Researcher: The target is a DUF86 domain-containing protein from Halorubraceae, and the sequence may cover one domain of it. Target sequence: MALDDETESRIVEKVEYIEEAVTVLSRKQSLSLSAYLADREQQAIVEREFQTALEACIDIAELLLKSVSGSVPEANAETFAKLGQVDILSQETTAAMQEAARFRNVLAHTYGHDIDTERVYRHLQSDLHWFPTFLTEVRATLTDN
The binder is an antibody Fv, a heavy and a light variable domain, each numbered sequentially along the chain shown. Starting sequences: VH: QVQLQESGPGLVAPSQSLSITCTVSGFSLSSSHMNWVRQPPGKGLEWLGMILSDGRTLYNSALKSRLSISKDNSKSQVFLKMNSLHTDDTARYYCARTDYPTLDYWGQGTTLTVSS VL: DIVLTQSPASLSASVGETVTITCRASGNAYAYLAWYQQKQGKSPQLLVYYASNLADGVPSRFSGSGSGTQYSLKINSLQPDDFGSYYCQHMSSSSVTFGGGTKLEIK

Structure prediction before any mutation:
């Protein structure tokens, strides 16, 4: 896939935001569940960094889809689905990123005391690998001009 | 139980081609990324490339003109091919599974000697 | 690609000592820094991921630290089983890079 220089530059900027957020999130993996549930400041940091990383992933997905089809759907999960349909993302990564888009919506639209903090902790422990997996598949697409 | 095992020809003459097979068990190649890494005698580790779960590939840029990685998901096998061998390609060759941002399981490696 | 420079290249130490191995990255490695142990004749084994997280089954006398371009692996109270070679590793979206290695030998 060939992208113009401006689009590639925007993707690189978004990649940096993702990598910064994952750096913070990875350090929070050392928290036990009980320590995490007891600490509102740590919860707020983790929630915000997830939201930042997920929004950057959505932005990359939109830039890629615009380059392929010229249009972007309104729903974030549909944007990832369309990237899967054109083989930019594997089926497994597509499914994970659609779920991630739904999780981002919860973070963006739910006030702190209504967020399921134990669910966020499980994502922190199990799902950070999806960020580099997504980026590797994007890179493989760009390399395979 | 995750296991990886490399097999190859052992000894090959210069200018010929290398073909090494990694056979895996305990997980599916259709949901995993796999890597090839080599280690010359007494030296460090050098990454050769990765094959993604969907079959796309990424290569070490210094070697990509000579490398080809492929797989057969149904046989649980990953293949490394390298053309135009030099004596400098003498090394132990490993396959390893990606668990971002690491390589979590490694095979025992197979030794390739390139000698006339 | 990020270039990783390990130091020292070799190190002699006695059982019970504490040692530190360093890894300098040519650019920001963010969190994508790992450490491996390789015993003679064996394949590498993961010790640390995300710069500071211990892999399952790794004794707590191992610890990783660092950020940006500077990382280290510390081994407290060396045991006979800890002698071997150690490698740092960085994984980007397009490549995997290893440090040159550190050989830890019994004094």
């Amino acid at each position: 896939m060939a992208l113009d220089d401006e689009t590639e530059s925007r993707i690189v900027e978004k990649v940096e935001y993702i990598e910064e957020a994952v750096t913070v999130l990875s350090r929070k993996q050392s928290l036990s569940l009980s320590a995490y549930l007891a600490d509102r400041e740590q919860q707020a940091i983790v929630e915000r960094e997830f939201q930042t990383a997920l929004e950057a992933c959505i932005d990359i997905a939109e830039l890629l889809l615009k380059s392929v089809s010229g249009s972007v759907p309104e729903a974030n999960a549909e944007t990832f689905a369309k990237l899967g349909q054109v083989d930019i993302l594997s089926q497994e990564t597509t499914a994970a990123m659609q779920e991630a888009a739904r999780f981002r919506n919860v973070l963006a639209h739910t006030y702190g005391h209504d967020i399921d903090t134990e669910r966020v902790y499980r994502h922190l422990q199990s799902d950070l690998h999806w960020f580099p997996t997504f980026l590797t598949e994007v890179r493989a697409t760009l390399t395979d001009n | 139980q995750v296991q990886l095992q490399e097999s190859g020809p052992g000894l090959v003459a210069p200018s010929q081609s290398l073909s090494i097979t990694c056979t895996v068990s305990g997980f599916s190649l259709s949901s995993s990324h796999m890597n090839w890494v080599r280690q010359p005698p007494g030296k460090g580790l050098e990454w050769l490339g990765m094959i993604l779960s969907d079959g796309r590939t990424l290569y070490n840029s210094a070697l990509k003109s000579r490398l080809s990685i492929s797989k057969d998901n149904s046989k649980s096998q990953v293949f490394l091919k390298m053309n135009s061998l030099h004596t400098d390609d003498t090394a132990r060759y490993y396959c390893a599974r990606t668990d971002y941002p690491t390589l979590d399981y490694w095979g025992q490696g197979t030794t390739l000697t390139v000698s006339s | 690609d990020i270039v990783l420079t390990q130091s020292p290249a070799s190190l002699s130490a006695s059982v019970g000592e504490t040692v530190t191995i360093t890894c300098r990255a040519s650019g920001n490695a963010y969190a994508y820094l790992a450490w491996y142990q390789q015993k003679q004749g064996k394949s590498p084994q993961l010790l640390v991921y995300y710069a500071s997280n211990l892999a399952d089954g790794v004794p707590s006398r191992f610890s990783g630290s660092g950020s940006g371009t500077q990382y280290s692996l510390k081994i407290n109270s060396l045991q006979p089983d800890d002698f071997g070679s150690y490698y740092c590793q960085h994984m980007s979206s397009s490549s995997v890079t290893f440090g040159g290695g550190t050989k830890l030998e019994i004094k």
Where does this antibody sit on the target?

Modeller: Mostly on helices. The light chain faces target Glu19, Glu20, Val22, Thr23, Ser26 and Gln29, and reaches across to Leu135, Thr136 and Arg139. The heavy chain covers His129, Pro132, Thr133, Thr136, Glu137, Ala140 and Thr141, plus a loop at Ile88 and Ser90. The surface is mixed: several acidic glutamates, a few small greasy patches, and arginines at 27 and 139. One charge pairing stands out, heavy Arg56 with target Glu137. Everything here, structures and binding effects alike, is computed; nothing is measured.

Researcher: The first design makes three replacements in the heavy chain: Ser31Thr in CDR-H1, and Asp99Glu and Tyr100Pro in CDR-H3. How does it compare with the starting antibody?

Modeller: It is predicted to bind more tightly, so all three replacements carry forward into a new parent. Ser31 hardly meets target Glu92, while Thr31 rests against it. Asp99 has no lasting contact, and Glu99 only grazes target His129. Tyr100 touches His129, Pro132, Thr133 and Thr136 and hydrogen-bonds to Thr136; Pro100 keeps only His129 and Pro132. On contacts alone, position 100 looks like a loss, so the contacts don't explain the gain, and the three replacements can't be separated here.

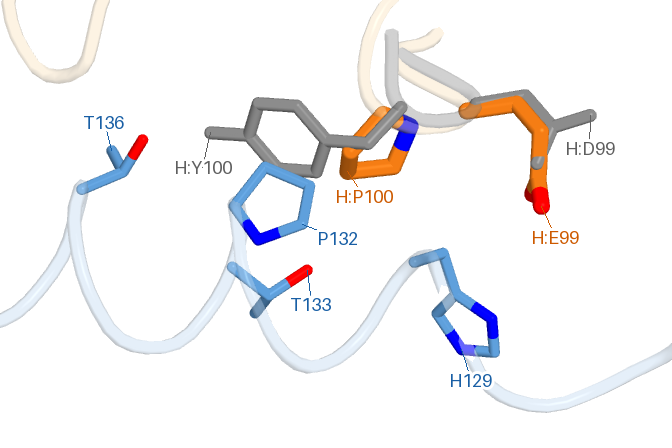
Heavy Tyr100Pro and Asp99Glu near target His129, Pro132, Thr133 and Thr136, with old side chains gray, new ones orange and target residues blue. Here and below, any dashes link polar atoms that lie close in one sampled model; the text counts only contacts that most of the models share.

Researcher: Next come heavy Glu99Asn with two light-chain replacements, Asn53Thr in CDR-L2 and Ser94Gln in CDR-L3. What does the model say?

Modeller: This design is predicted to bind much more weakly, and the parent stays. Light Asn53 hydrogen-bonds to target Gln29; Thr53 merely brushes Ser26 and Gln29. Heavy Asn99 loses the slight touch on His129, whereas light Gln94 still lies against Arg139, as Ser94 does. Elsewhere, heavy Asp54 lets go of Ser90. The lost hydrogen bond at light 53 may contribute, but with three replacements together the blame can't be assigned.

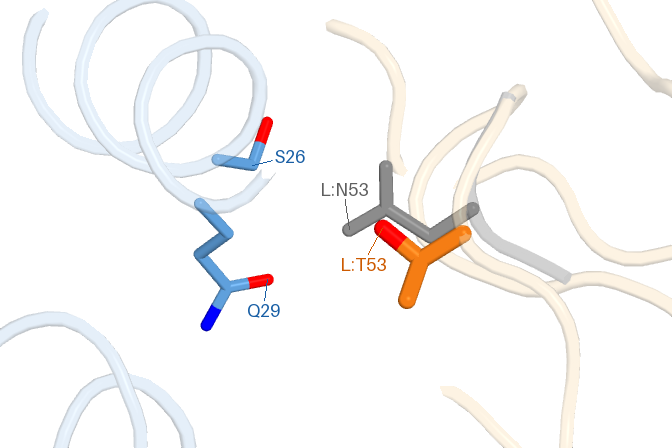
Light Asn53Thr beside target Ser26 and Gln29.

Researcher: What about a single replacement in CDR-L1, light Ala31Asn?

Modeller: The modelled interaction gets much weaker, so Ala31 is kept. In the parent, Ala31 sits against target Thr23 and its backbone hydrogen-bonds there. Asn31 still touches Thr23 but gives up that backbone bond, which the neighbouring light Tyr30 picks up instead. Light Ser93 also loses its backbone bond to Thr136. A likely reason is size: asparagine is bulkier than alanine, and this part of the loop may have little room to spare.

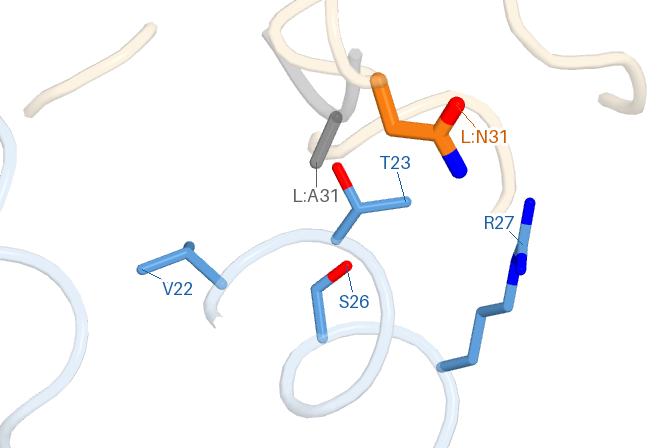
Light Ala31Asn near target Val22, Thr23, Ser26 and Arg27.

Researcher: And light Tyr50His, in CDR-L2?

Modeller: It is expected to hurt binding badly, and the parent is unchanged. Tyr50 lies against target Ser26, and the model offers no placement of His50 that can be trusted, so its new contacts are unknown. Both side chains are aromatic, so an aromatic ring alone doesn't seem to be enough; tyrosine's greater length may matter.

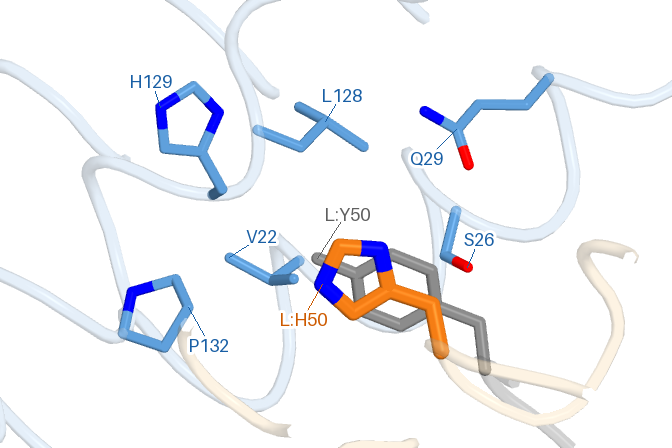
Light Tyr50His near target Val22, Ser26, Gln29, Leu128, His129 and Pro132.

Researcher: The next design combines heavy Leu58Arg in CDR-H2 with light Tyr32Lys in CDR-L1 and light Ser93Trp in CDR-L3. Where does it land?

Modeller: Far below the parent in predicted binding, so none of the three is adopted. In the parent, heavy Leu58 covers target Ala140, light Tyr32 rests on Glu19 and Val22, and light Ser93 touches Leu135 and Arg139 while its backbone hydrogen-bonds to Thr136. No reliable contacts are available for the replacements. Tryptophan is much larger than serine, so crowding at light 93 is one possible cause, but the design can't show which replacement does the damage.

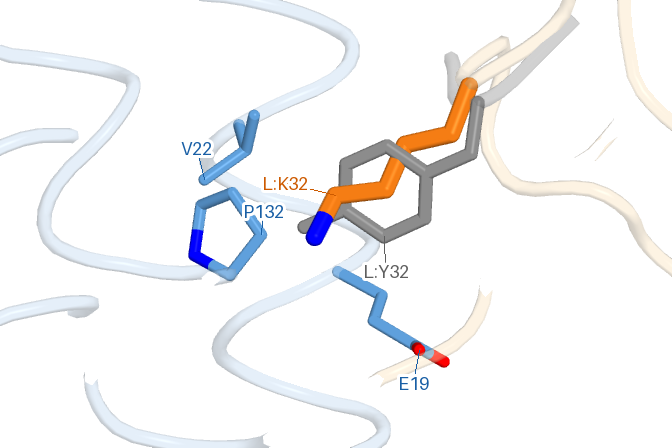
Light Tyr32Lys laid onto the earlier design's pose, near target Glu19, Val22 and Pro132.

Researcher: Light Tyr32Lys appears again, now with heavy Thr31Ile and light Asn53Ser. Does the company change the picture?

Modeller: No, this design too is much less likely to bind, by the model, and the parent holds. The contacts at stake are heavy Thr31 against target Glu92, light Tyr32 against Glu19 and Val22, and the hydrogen bond from light Asn53 to Gln29. The model can't place the new side chains with confidence. Lysine's positive charge might be expected to suit Glu19, so one plausible reading is that losing tyrosine's ring costs more than the charge returns. That remains tentative, because three replacements change at once.

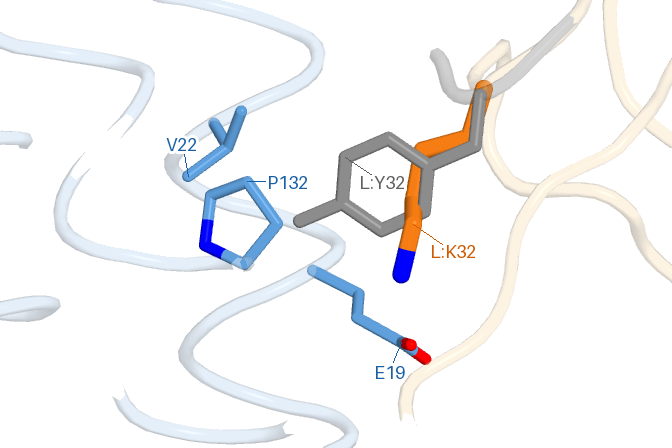
Light Tyr32Lys laid onto the earlier design's pose, with target Glu19, Val22 and Pro132.

Researcher: Take light Ser93Gly on its own. What happens when that side chain is removed?

Modeller: The design is predicted to bind more weakly, though the drop is smaller than in the previous designs, and Ser93 stays. Ser93 rests on target Leu135 and Arg139 and has its backbone bond to Thr136; Gly93 only skims those three residues. Heavy Pro100 also loses its contact with His129. Glycine has no side chain to fill the space, which probably accounts for part of the loss.

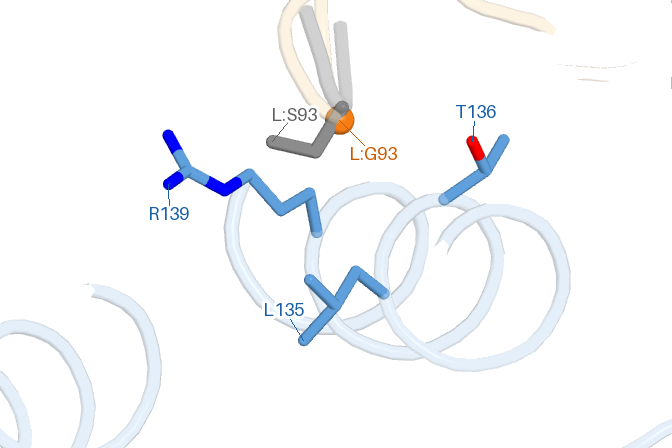
Light Ser93Gly near target Leu135, Thr136 and Arg139.

Researcher: Now heavy Thr31Ile together with heavy Leu52Met in CDR-H2 and light Tyr30Gly in CDR-L1?

Modeller: Predicted binding falls sharply, and the parent remains as it is. Heavy Thr31 touches target Glu92, heavy Leu52 lies against Thr136 and Glu137, and light Tyr30 covers Glu19 and Glu20. None of the three new residues has a dependable placement. Glycine at light 30 certainly removes a large aromatic side chain, which may be costly, but heavy 31 and heavy 52 change as well, so the cause stays open.

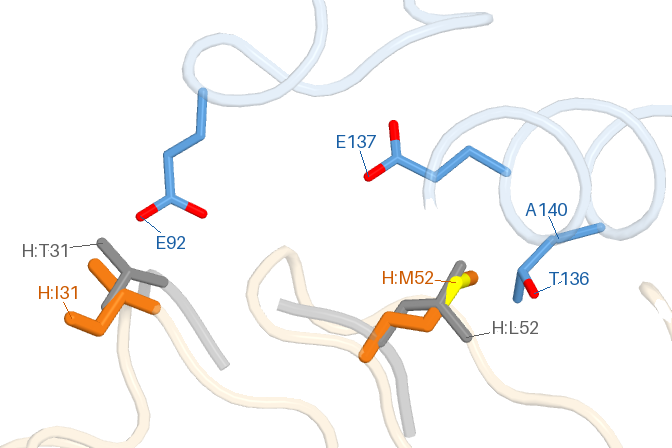
Heavy Leu52Met and Thr31Ile near target Glu92, Thr136, Glu137 and Ala140.

Researcher: Light Tyr32Asp comes alone. What does it tell us about that position?

Modeller: The modelled interaction becomes much weaker, this time with no other replacement to share the blame, so Tyr32 is retained. Tyr32 sits on target Glu19 and Val22, and Asp32 has no trustworthy pose. Aspartate would bring a negative charge towards Glu19, but the designs carrying a positive lysine here also do badly. The shared feature is the missing aromatic ring, which is the simpler inference.

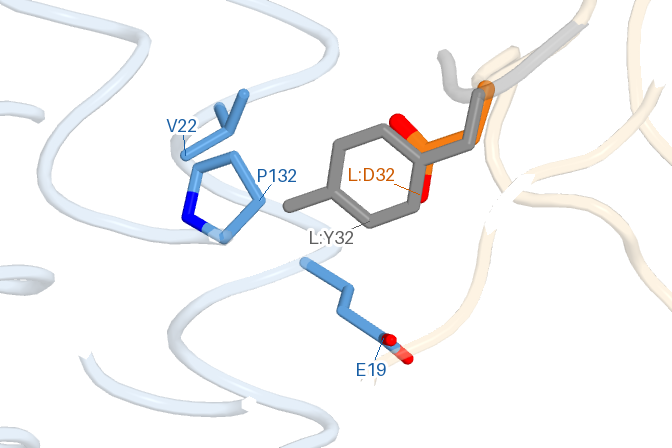
Light Tyr32Asp laid onto the earlier design's pose, near target Glu19, Val22 and Pro132.

Researcher: Heavy Pro100Tyr puts the original residue back in CDR-H3. How does that fare in the current parent?

Modeller: It is predicted to bind more weakly than the parent, so Pro100 stays. Tyr100 regains contact with target Thr133 and Thr136 and its hydrogen bond to Thr136, keeps Pro132 and gives up His129. That is a richer set of contacts with a poorer predicted result, and the contacts don't say why. This design does isolate the position: with Thr31 and Glu99 in place, the model prefers proline to tyrosine at heavy 100.

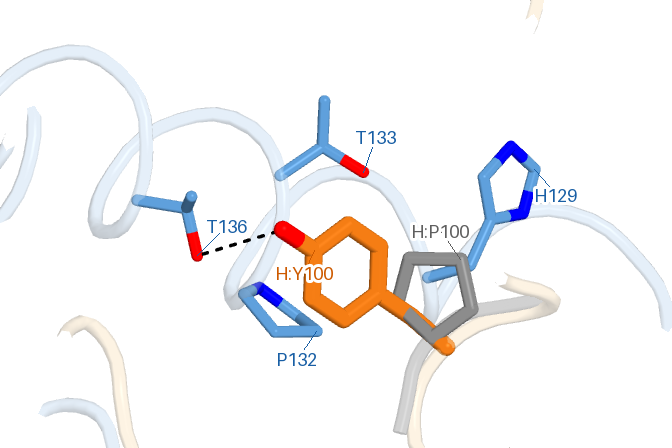
Heavy Pro100Tyr near target His129, Pro132, Thr133 and Thr136.

Researcher: Heavy Leu52Phe is another single replacement. Does the aromatic ring suit CDR-H2?

Modeller: It is expected to hurt severely, and Leu52 is kept. Leu52 nestles against target Thr136 and Glu137, while the model can't settle on a credible position for Phe52. Phenylalanine is also greasy but larger, so the space beside this helix may be too tight for it.

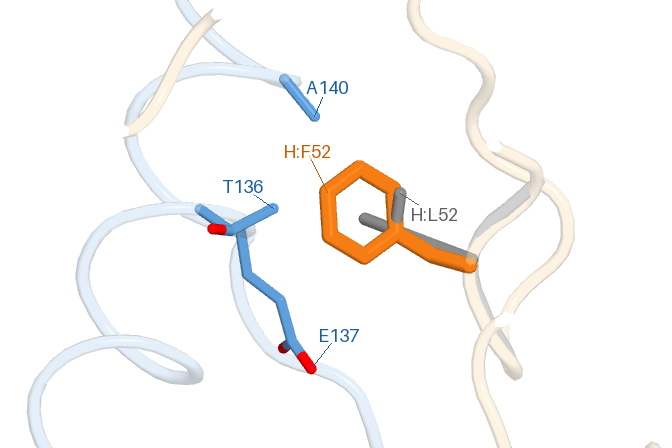
Heavy Leu52Phe laid onto the earlier design's pose, near target Thr136, Glu137 and Ala140.

Researcher: Back to CDR-L3 with light Ser93Asn. What does a larger polar side chain do there?

Modeller: It is less likely to bind, by the model, and the parent stands. Asn93 keeps the contacts with target Leu135 and Arg139 and adds a hydrogen bond to Glu19, but the backbone bond to Thr136 goes. Two heavy-chain contacts vanish too: Asp54 with Ser90, and Pro100 with His129. Glycine is also worse here, so a small side chain that is still present, like serine's, may be the best compromise.

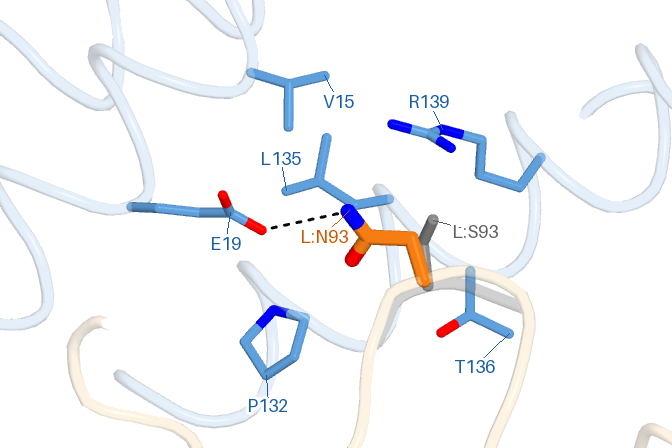
Light Ser93Asn near target Val15, Glu19, Pro132, Leu135, Thr136 and Arg139.

Researcher: Heavy His33Tyr changes CDR-H1. What does the model make of it?

Modeller: It is predicted to bind more tightly, and Tyr33 joins the parent. His33 only grazes target Thr133 and Glu137. Tyr33 lies against Thr133, Thr136 and Glu137 and hydrogen-bonds to Glu137. Around it, heavy Glu99 now rests on His129, heavy Pro100 trades His129 for Thr133, and light Tyr50 adds Gln29. Light Ser93 loses its backbone bond to Thr136, so that bond is evidently not essential to a good prediction. Tyrosine offers both a broad ring and a polar hydroxyl, which probably suits this mix of threonines and glutamate.

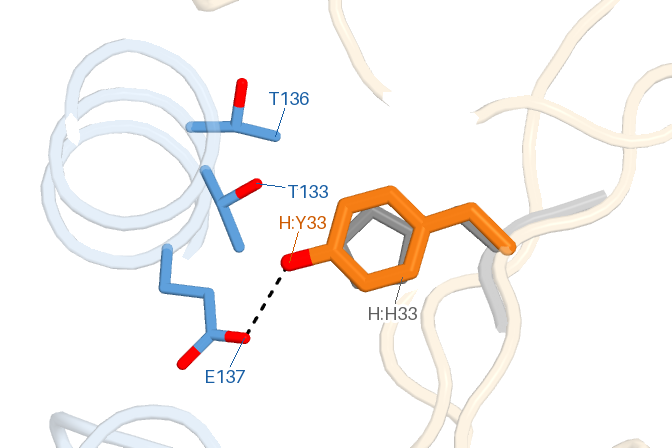
Heavy His33Tyr near target Thr133, Thr136 and Glu137.

Researcher: On this new parent, the next design has heavy Ser53Ala in CDR-H2, light Tyr30Leu and light Tyr50Asp. How does it do?

Modeller: Its predicted binding is far weaker, so the parent keeps all three original residues. Heavy Ser53 hydrogen-bonds to target Glu92, light Tyr30 covers Glu19 and Glu20, and light Tyr50 touches Ser26 and Gln29. The replacements lack a reliable pose. Alanine's side chain can't hydrogen-bond, and neither leucine nor aspartate has an aromatic ring, so each replacement could plausibly cost something; their shares are unknown.

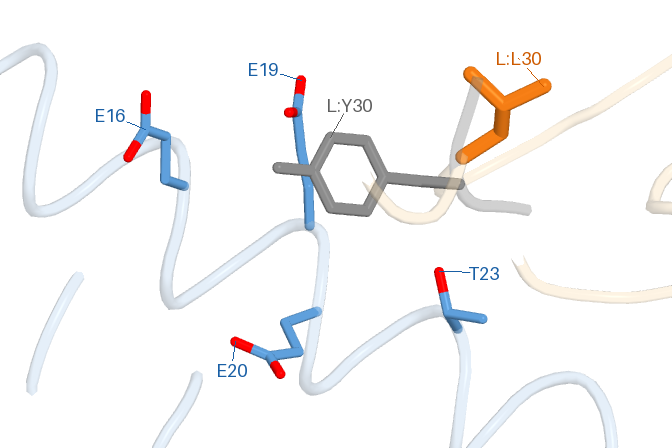
Light Tyr30Leu near target Glu16, Glu19, Glu20 and Thr23.

Researcher: Heavy Glu99Asp returns the original residue at that position. Does the shorter acid matter?

Modeller: Hardly: the model puts it level with the parent, and Glu99 is kept. Asp99 loses the contact with target His129, and heavy Pro100 loses Thr133, yet the prediction scarcely moves. Those contacts therefore seem to be worth little. Nor is there a sign that glutamate itself drives the gain in the first design.

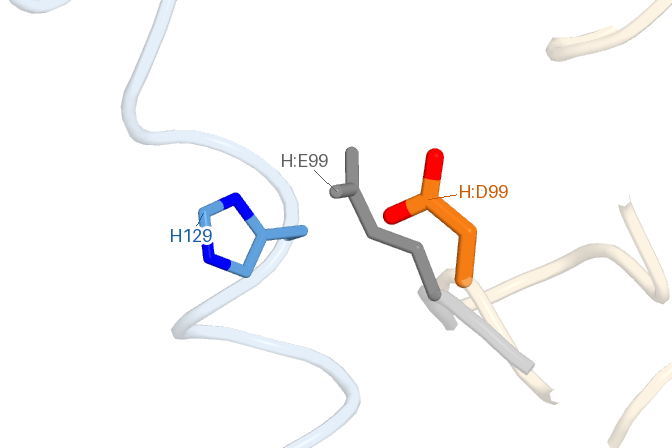
Heavy Glu99Asp near target His129.

Researcher: And heavy Leu58Val, a slightly smaller greasy residue in CDR-H2?

Modeller: Predicted binding is essentially unchanged, so there is no reason to replace the parent. Leu58 rests on target Ala140, and Val58 makes no steady contact at all. Since the prediction holds up without it, that contact is probably a minor one.

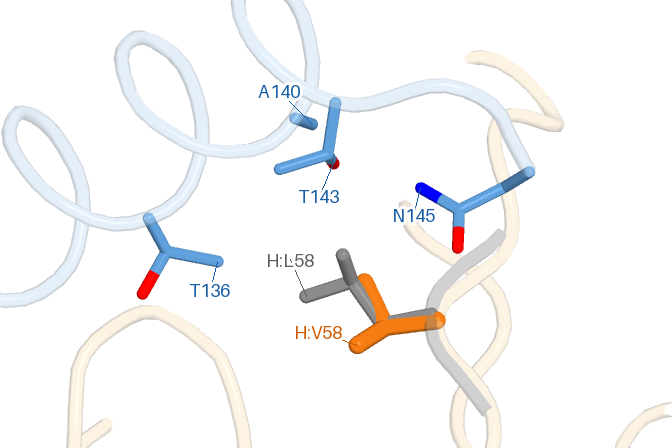
Heavy Leu58Val near target Thr136, Ala140, Thr143 and Asn145.

Researcher: Then heavy Asp54Glu, with light Tyr30Gln and light Ser92Ile. What is the result?

Modeller: The design is expected to bind much more weakly, and the parent is retained. Heavy Glu54 drops the contact with target Ser90 and still places a like charge near Glu137. Light Gln30 barely reaches Glu19, Glu20 and Thr23, where Tyr30 lies firmly on the two glutamates. Light Ile92 swaps a faint touch on Thr136 for one on Glu19. Heavy Arg56 also loses its salt bridge with Glu137, and losing that pairing of opposite charges may be costly, though no single replacement can be held responsible.

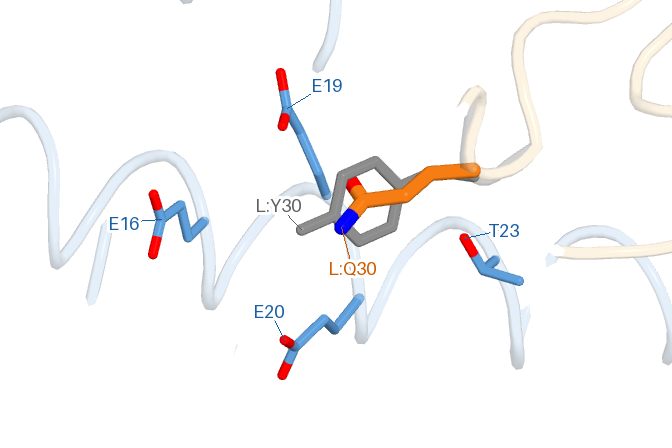
Light Tyr30Gln near target Glu16, Glu19, Glu20 and Thr23.

Researcher: Which design stands as the overall best?

Modeller: The parent with four heavy-chain replacements: Ser31Thr, His33Tyr, Asp99Glu and Tyr100Pro. The light chain is unchanged. It is predicted to bind far more tightly than the starting antibody, and the model is confident of its interface. Final sequences: VH: QVQLQESGPGLVAPSQSLSITCTVSGFSLSTSYMNWVRQPPGKGLEWLGMILSDGRTLYNSALKSRLSISKDNSKSQVFLKMNSLHTDDTARYYCARTEPPTLDYWGQGTTLTVSS VL: DIVLTQSPASLSASVGETVTITCRASGNAYAYLAWYQQKQGKSPQLLVYYASNLADGVPSRFSGSGSGTQYSLKINSLQPDDFGSYYCQHMSSSSVTFGGGTKLEIK

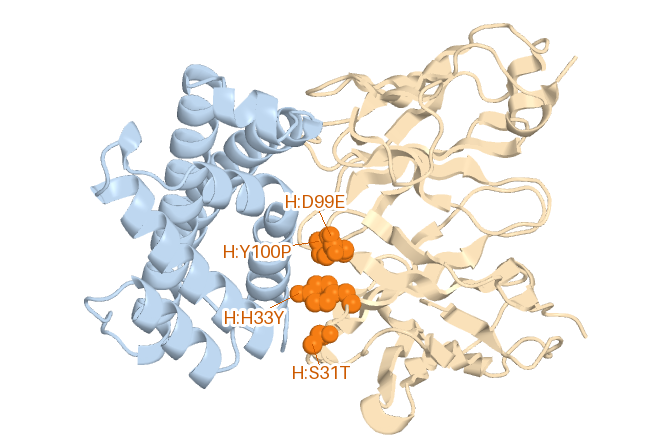
The whole final complex, with the target pale blue, the binder pale orange and the side chains that differ from the start shown as orange spheres.

Researcher: What does this target want from a binder, then?

Modeller: The predictions favor a tyrosine at heavy 33, against target Thr133, Thr136 and Glu137, and a leucine at heavy 52; phenylalanine there is predicted to be very costly. Proline is preferred to tyrosine at heavy 100, for reasons the contacts don't show. Heavy Arg56 is never replaced, but its salt bridge with Glu137 looks worth protecting.

On the light chain, they favor keeping tyrosine at 32 and 50, something as small as alanine at 31, and serine at 93, where both glycine and asparagine do worse. Tyrosine at light 30, asparagine at light 53 and serine at heavy 53 also look worth keeping, with more doubt, because they change only alongside other residues. The same doubt covers threonine at heavy 31.

Heavy 58 tolerates valine and heavy 99 tolerates either acid, so those positions offer some freedom. What to avoid is bulk at light 31 or heavy 52, and the loss of the ring at light 32. A longer contact list is no guarantee either, as heavy 100 shows.